# Changing a nanobody against a YCII-related domain-containing protein

The target is a YCII-related domain-containing protein from Actinomycetes.

Target sequence: MSQYLILLYEDEGAYANAGQDVMNEVLQAHTTFGEKNASAVQGGNGLEPTGSATSIRSDGAGGFTVTDGPFAETKEALGGYYLVDAADLDEAIAIAKQVPARFGGVEVRPIMVFS

Starting nanobody, numbered sequentially along the chain: EVQLVESGGGLVQPGGSLTLSCAASGSISSIASMAWYRQAPGKKRELVAGIFSESFIFYMDSVKGRFTISRDNAKNSVYLQMNSLRAEDTAVYYCAAADKKKGIFVFDYWGQGTLVTVSS

The two are predicted to dock like this:
Amino acid sequence: MSQYLILLYEDEGAYANAGQDVMNEVLQAHTTFGEKNASAVQGGNGLEPTGSATSIRSDGAGGFTVTDGPFAETKEALGGYYLVDAADLDEAIAIAKQVPARFGGVEVRPIMVFS
Amino acid sequence: EVQLVESGGGLVQPGGSLTLSCAASGSISSIASMAWYRQAPGKKRELVAGIFSESFIFYMDSVKGRFTISRDNAKNSVYLQMNSLRAEDTAVYYCAAADKKKGIFVFDYWGQGTLVTVSS
Repeated sequence: MSQYLILLYEDEGAYANAGQDVMNEVLQAHTTFGEKNASAVQGGNGLEPTGSATSIRSDGAGGFTVTDGPFAETKEALGGYYLVDAADLDEAIAIAKQVPARFGGVEVRPIMVFS
Repeated sequence: EVQLVESGGGLVQPGGSLTLSCAASGSISSIASMAWYRQAPGKKRELVAGIFSESFIFYMDSVKGRFTISRDNAKNSVYLQMNSLRAEDTAVYYCAAADKKKGIFVFDYWGQGTLVTVSS
């Protein structure tokens, strides 16, 4: 078994404009995903909106620049994640296709293996 | 291990009210989210209401405006206030909890259930 991150990227504006009924559908879809994939899922959570983010960069002199907002500005912003076990990339992709991402999509990223 | 114990079920007339309680014990610091499911005879278990965060609260369509889920973290408990009960609300109600290790959407812990019967 190898580990993979499934990174959810969604348009926050579309989400905010969609209303409570859409939020209920999204929450139910995530619980359905969790039920179907309980043995593979090893972690997962939603993130607060990008307006709550803080970015920190080294200034090259032992200090830091601290700014409000996400590290990169994107139309579809990182909004959540799952950590999954899968036999290979093909299985991880099959799991990732089940993740609800109504206003964007998901990225599968293999986690480094050290032996 | 987390143990979940439901209470508050019983027989009630249509239009009546009940409050279900679920007390968590054991490794309670590991709980990420809590929810109520129900299962009527011959039907699949369905999610009724869930608290996934302070801002992400779910209600199924048929219970919106009638049921309220709440969580008391100090008492490690979740409640389901059920008002304006209907015959179709008759079911065994289960408390469920997600472990932080698996995140907020994977419910690994389940109570034994409490029966709610809505009948005249």

None of these binders has been made or tested, and all structures and binding outcomes are computed predictions.

## Ser53Asn

Following Ser53Asn, the nanobody is predicted to bind about as strongly as before. Ser53, in the binder's CDR2 loop, has no stable contact with the target, and the longer asparagine only grazes target Asn45. So light a touch appears to add little, and the starting design remains the parent sequence, the best so far and the basis for the next candidate.

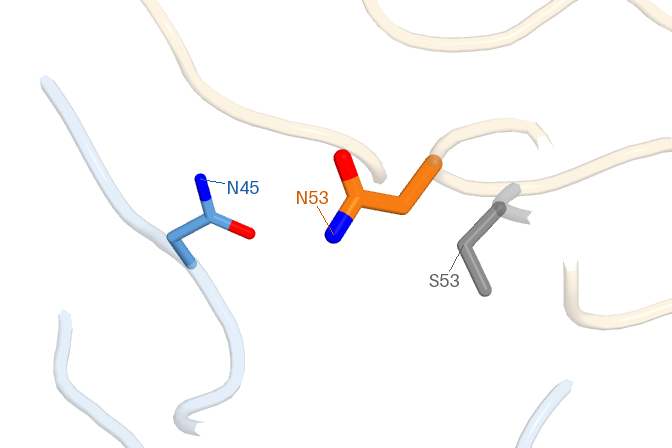
Ser53Asn beside target Asn45, with the old side chain in gray, the new one in orange and the target in blue. Only one of the repeated predictions is pictured each time, with dashes for its possible hydrogen bonds; the text counts only contacts that most of the models share.

## Phe105Tyr

Against the target, the Phe105Tyr candidate is predicted to perform worse than the parent sequence. Phe105, in the binder's CDR3 loop, nestles among target Leu27, His30, Thr31 and Tyr82. Tyrosine loses the contact with Thr31, and a new main-chain hydrogen bond between binder Lys102 and target Gly44 does not compensate. Tyrosine differs only by a hydroxyl group, which suggests that the site accommodates extra length or polarity poorly. Phenylalanine stays.

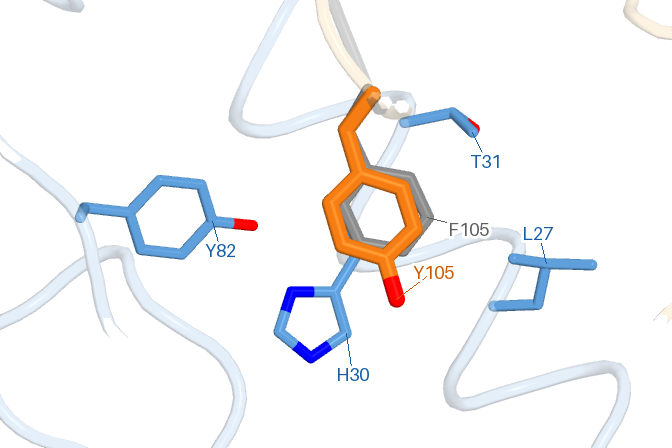
Phe105Tyr with target Leu27, His30, Thr31 and Tyr82.

## Lys102Asn/Val106Asn

For Lys102Asn/Val106Asn, the prediction is much weaker binding. In the parent's CDR3, Lys102 hydrogen-bonds to the backbone of target Ala38 and lies against Gln42, while binder Val106 fits against target Gly34, Ala38 and Val41. The candidate cannot be placed reliably on the target and is dropped. Asparagine lacks both the reach of lysine and the nonpolar surface of valine, so either change could be responsible.

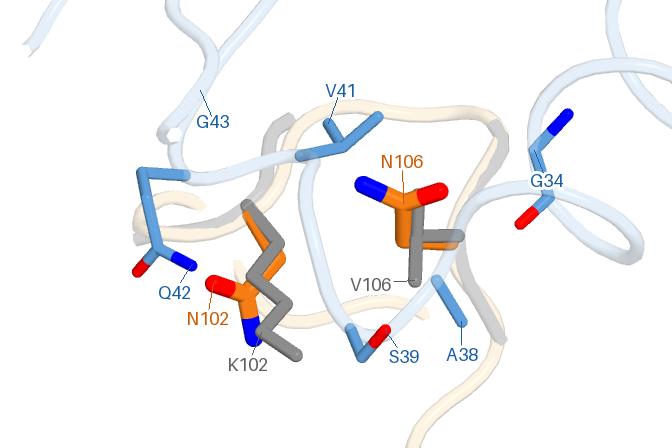
Lys102Asn/Val106Asn laid onto the parent's pose, with target Gly34, Ala38, Val41 and Gln42 among the residues drawn.

## Ile28Val/Ser30Ile

The Ile28Val/Ser30Ile candidate looks, in the model, like neither a better nor a worse binder than the parent sequence. Both positions lie in CDR1, and neither engages the target steadily before or after the change. Trimming one side chain and making another hydrophobic probably matters little away from the interface. Neither change is kept.

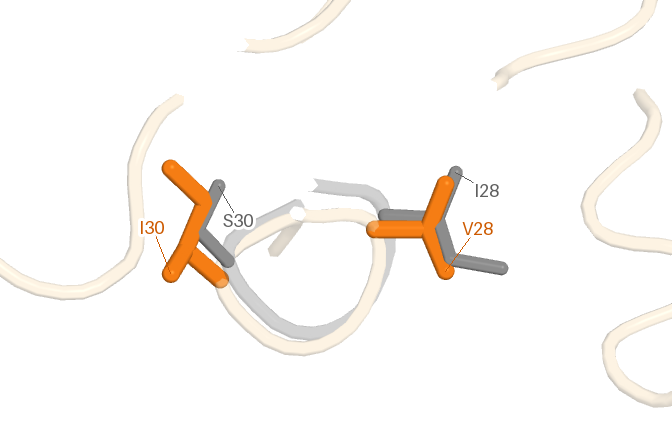
Ile28Val/Ser30Ile, with no target residue near enough to be drawn.

## Phe105Asn

Following Phe105Asn, the nanobody is expected to bind far more weakly. A small polar amide replaces the ring that rests against target Leu27, His30, Thr31 and Tyr82, and no dependable bound arrangement emerges. Because this change stands alone, it marks binder Phe105 as a likely anchor whose broad nonpolar face helps hold the complex together. The parent is unchanged.

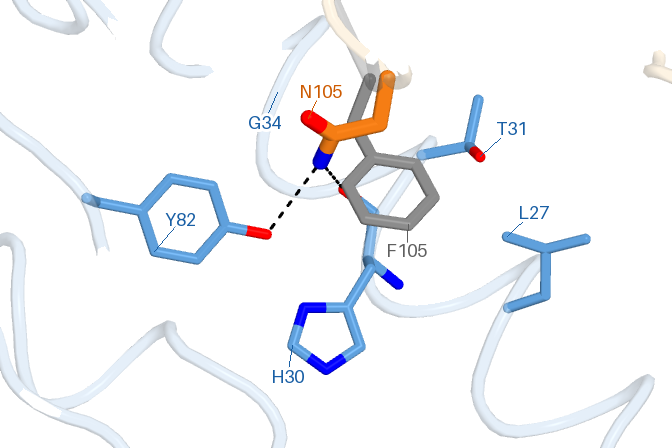
Phe105Asn with target Leu27, His30, Thr31, Gly34 and Tyr82.

## Val106Asn

Against the target, the Val106Asn candidate is computed to perform far worse than the parent sequence. Valine suits the small, largely nonpolar patch formed by target Gly34, Ala38 and Val41. With asparagine the binder's position becomes uncertain, plausibly because burying an amide there costs hydrogen bonds to water. This change alone is enough to produce a loss like that of Lys102Asn/Val106Asn, and valine is retained.

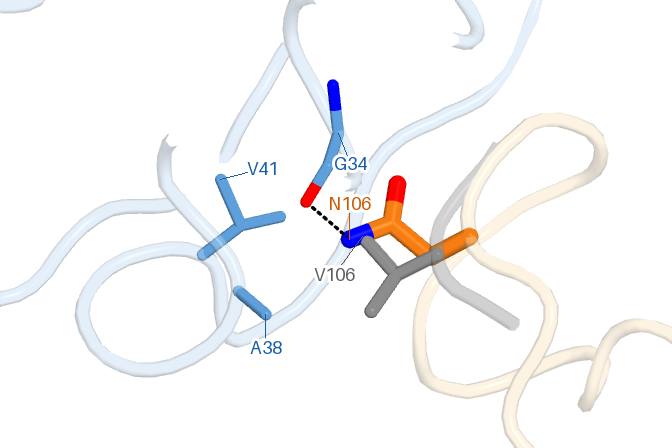
Val106Asn with target Gly34, Ala38 and Val41.

## Phe56Ile/Lys101Arg

For Phe56Ile/Lys101Arg, predicted binding is essentially unchanged. Phe56 in CDR2 meets target Met23 and Leu27, whereas isoleucine reaches only Leu27, and binder Phe52 loses its own contact with that leucine. In CDR3, Arg101 skims target Gln42 and Gly43 just as lysine does. Position 56 therefore seems not to require an aromatic ring, but the pair brings no gain and is set aside.

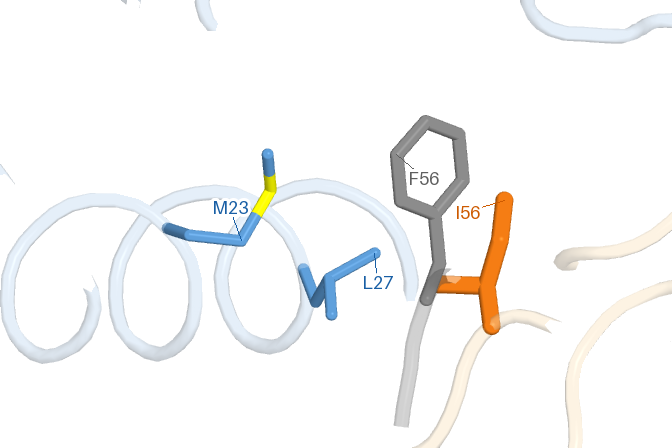
Phe56Ile with target Met23 and Leu27.

## Phe58Leu/Gly103His

The Phe58Leu/Gly103His candidate looks like a far worse binder than the parent sequence in the prediction. Phe58 in CDR2 covers Asn24, Leu27 and Gln28 on a target helix, and Gly103 in CDR3 brushes target Gly43 and Gly44. The candidate yields no trustworthy complex and is discarded. Leucine may cover the helix less well, or histidine may crowd a place where glycine has no side chain; the pair does not separate these possibilities.

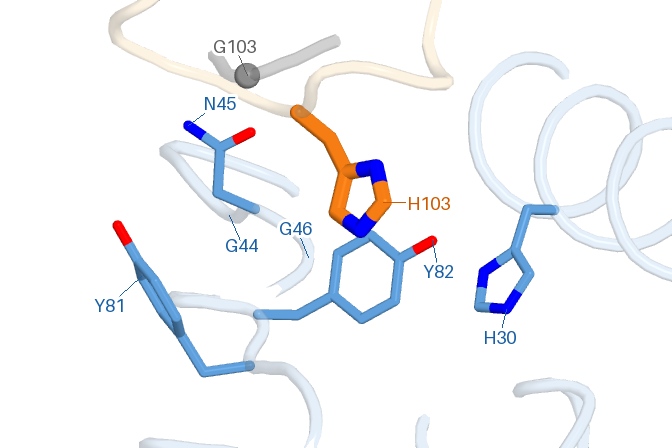
Gly103His with target His30, Gly44, Asn45, Gly46, Tyr81 and Tyr82.

## Lys102Asn/Phe105Gly

Following Lys102Asn/Phe105Gly, modelled binding is far weaker. Glycine removes the whole side chain that meets target Leu27, His30, Thr31 and Tyr82, while asparagine shortens the one that reaches target Ala38. No convincing binding geometry remains. Given the Phe105Asn result, loss of the ring is a likely cause, although the change at binder position 102 may contribute. Both are rejected.

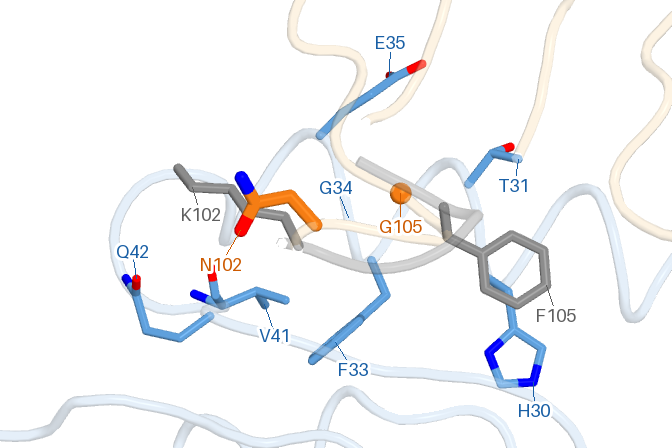
Lys102Asn/Phe105Gly laid onto the parent's pose, with target His30, Thr31, Val41 and Gln42 among the residues drawn.

## Lys102Ile

Against the target, the Lys102Ile candidate is expected to perform worse than the parent sequence. The isoleucine side chain cannot donate a hydrogen bond to the backbone of target Ala38, and it makes only glancing contact with target Val41 through Gly44. Binder Phe105 also loses touch with target Thr31. Lysine's length and polar tip may thus help seat the whole loop, and it stays.

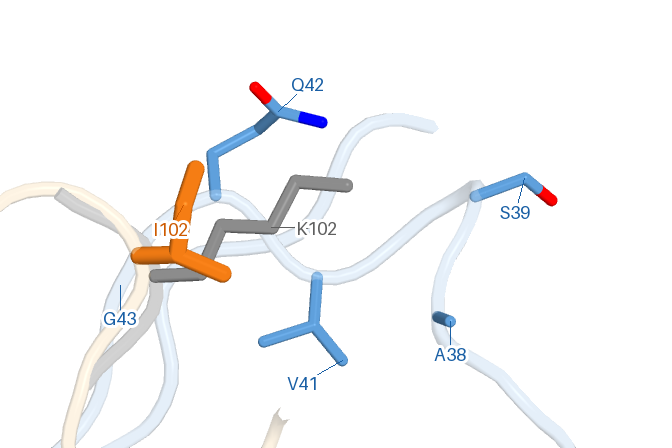
Lys102Ile with target Ala38, Ser39, Val41, Gln42 and Gly43.

## Phe56Met/Phe58Arg

For Phe56Met/Phe58Arg, the computed result is a large loss of binding. The two binder rings together cover target Met23, Asn24, Leu27 and Gln28, and without them the nanobody finds no well-defined position. Methionine remains hydrophobic, whereas arginine would bring a charge near target Leu27. That makes Phe58Arg the likelier cause, though it is not isolated here. The parent stands.

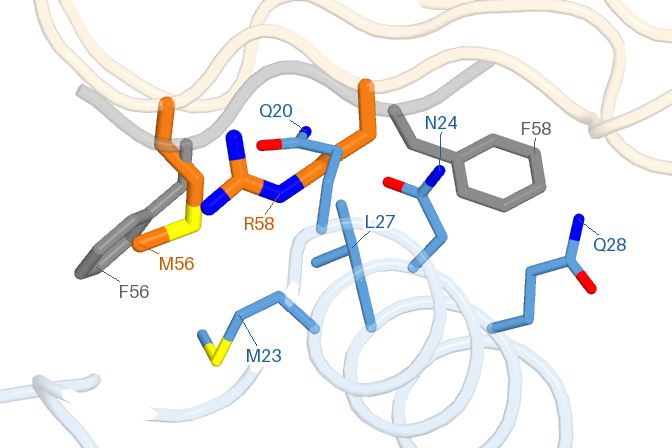
Phe56Met/Phe58Arg with target Gln20, Met23, Asn24, Leu27 and Gln28.

## Ile57Leu/Gly103Glu

The Ile57Leu/Gly103Glu candidate looks, by prediction, like a much poorer binder than the parent sequence. Ile57 in CDR2 only grazes target Asn24 and Leu27, as binder Gly103 does target Gly43 and Gly44, yet the new complex is too uncertain to interpret. Leucine is a conservative replacement, and both candidates that replace Gly103 fare badly. The loop may therefore need glycine's small size or backbone freedom. Neither change is adopted.

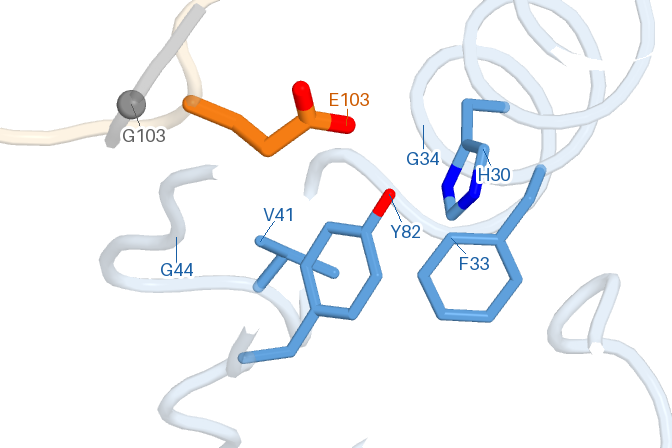
Gly103Glu with target His30, Phe33, Gly34, Val41, Gly44 and Tyr82.

## Phe56Leu

Following Phe56Leu, the nanobody is predicted to bind more strongly. Leucine keeps the contacts with target Met23 and Leu27, whereas the earlier isoleucine reaches only Leu27, so its shape may suit this hydrophobic patch. However, binder Ile104 loses its main-chain hydrogen bond with target Gly44, and binder Phe105 loses contact with target Tyr82. The contacts alone do not explain the gain. Phe56Leu enters the parent sequence.

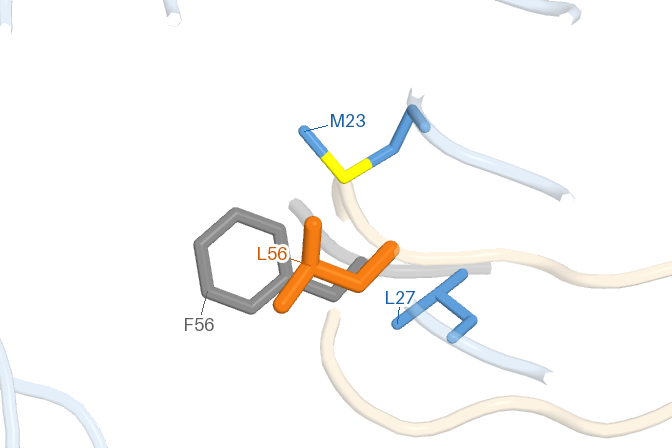
Phe56Leu with target Met23 and Leu27.

## Leu56Phe/Tyr59Phe

Against the target, the Leu56Phe/Tyr59Phe candidate is modelled as performing worse than the new parent sequence. The restored Phe56 meets target Leu27 but misses Met23. Position 59, also in CDR2, keeps its backbone hydrogen bond to target Asn24, which needs no hydroxyl group.

Elsewhere, binder Phe52 gains contact with target Thr31 while binder Phe107 loses it, and binder Asp61 comes near the like charge of target Asp21. The result fits a preference for Leu56, although Tyr59Phe may share the cost. Neither change is kept.

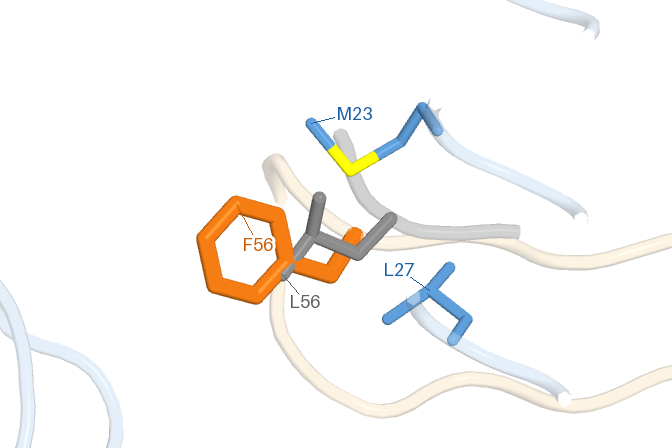
Leu56Phe with target Met23 and Leu27.

## Ser53Asn/Asp99Thr

For Ser53Asn/Asp99Thr, predicted binding improves on the parent sequence. Binder Asn53 now hydrogen-bonds to target Asn45, where serine makes no lasting contact. Position 99 in CDR3 has no steady target partner as either residue, but binder Lys102 and Ile104 gain main-chain hydrogen bonds with target Gly43 and Gly44, respectively. Ile104 also settles against target Asn45, while binder Leu56 loses target Met23.

Ser53Asn alone is neutral in the starting design, so Thr99 may help indirectly by reshaping CDR3, or the asparagine may become useful only alongside Thr99 or Leu56. Both changes are carried forward.

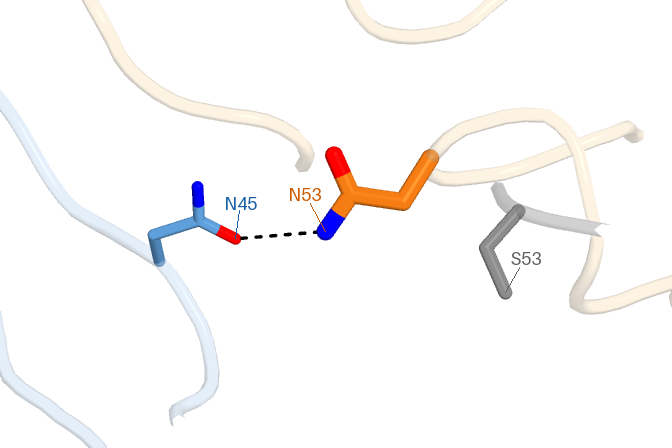
Ser53Asn with target Asn45.

## Ser55Arg/Ile104Pro

The Ser55Arg/Ile104Pro candidate looks like a better binder than the parent sequence in the model. Ser55 in CDR2 has no stable target contact, but the long, positive arginine forms a salt bridge with target Glu48. In CDR3, Pro104 still rests against target Asn45, although the main-chain bond to Gly44 disappears; proline has no amide hydrogen to donate. Binder Lys102 gains contact with target Gln42 and gives up hydrogen bonds to the backbone of Val41 and Gly43.

The salt bridge, a stiffer loop or both may outweigh these losses. The two changes join the parent sequence together.

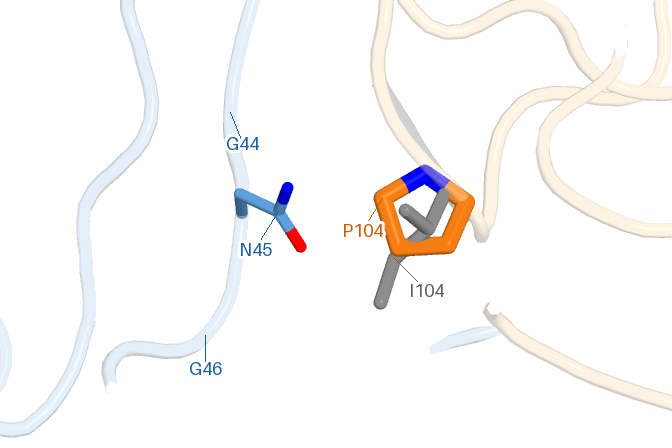
Ile104Pro with target Gly44, Asn45 and Gly46.

## Phe58Gln/Lys101Ala

Following Phe58Gln/Lys101Ala, the nanobody is expected to bind more weakly. Glutamine keeps contact with target Asn24 and Leu27 but loses Gln28, which the binder's framework residue Leu47 now meets. Binder Ala101, like lysine, only skims target Gln42 and Gly43. Loss of the broad aromatic face is the more plausible cause, though the pair cannot establish it. The candidate is dropped.

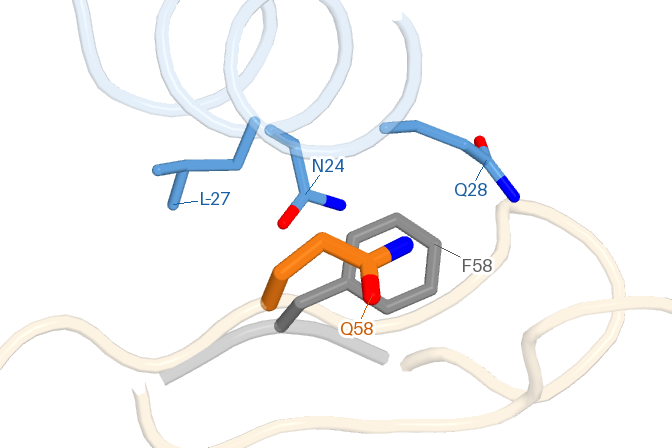
Phe58Gln with target Asn24, Leu27 and Gln28.

## Lys101Tyr/Phe105Thr

Against the target, the Lys101Tyr/Phe105Thr candidate is predicted to perform far worse than the parent sequence. Binder Lys101 has only marginal contact with target Gln42 and Gly43, whereas Phe105 lies against target Leu27, His30 and Thr31. The candidate has no reliable placement and is not kept. Threonine is probably too small and polar to replace the ring, echoing Phe105Asn, although an effect of Tyr101 cannot be excluded.

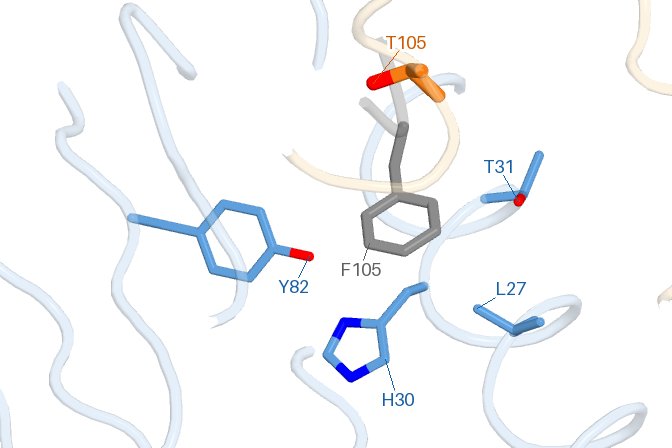
Phe105Thr with target Leu27, His30, Thr31 and Tyr82.

## The resulting design

The best design overall carries Ser53Asn/Ser55Arg/Phe56Leu/Asp99Thr/Ile104Pro. It is predicted to bind far better than the starting nanobody, and its interface is modelled with confidence.

Final sequence: EVQLVESGGGLVQPGGSLTLSCAASGSISSIASMAWYRQAPGKKRELVAGIFNERLIFYMDSVKGRFTISRDNAKNSVYLQMNSLRAEDTAVYYCAAATKKKGPFVFDYWGQGTLVTVSS

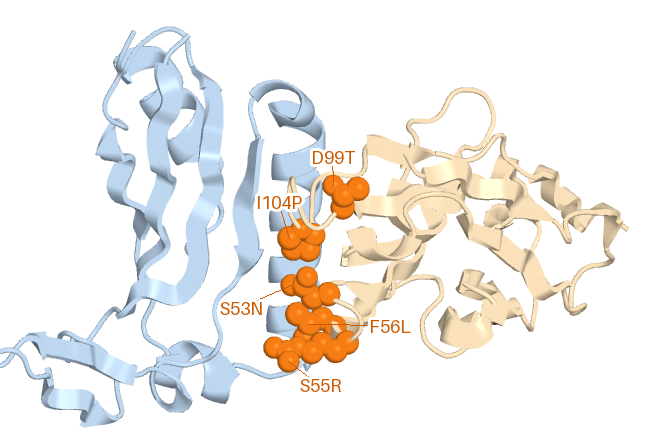
The whole final complex, with the target in pale blue, the binder in pale orange and side chains that differ from the start as orange spheres.

## What this target wants from a binder

The predictions favor hydrophobic coverage of the target's helical surface around Leu27 and Thr31. The clearest needs in the binder are phenylalanine at 105 and a compact nonpolar residue such as valine at 106, facing target Ala38 and Val41. Leucine is preferred to phenylalanine at binder position 56, and paired changes suggest keeping the ring at 58. Binder Leu47, Phe52 and Phe107 complete this surface.

Around it, the predictions favor polar partners. Binder Lys102 reaches the backbone of target Ala38, while binder Tyr37, Tyr59 and Lys64 engage target Glu35, Asn24 and Asp21, respectively. An amide at binder position 53 facing target Asn45 and a positive charge at 55 facing target Glu48 also appear useful, although their gains come together with binder Thr99 and Pro104.

The changes to avoid in the binder are small or polar replacements for Phe105, including even tyrosine, a polar residue at 106, isoleucine at 102 and, less certainly, a bulky side chain in place of Gly103.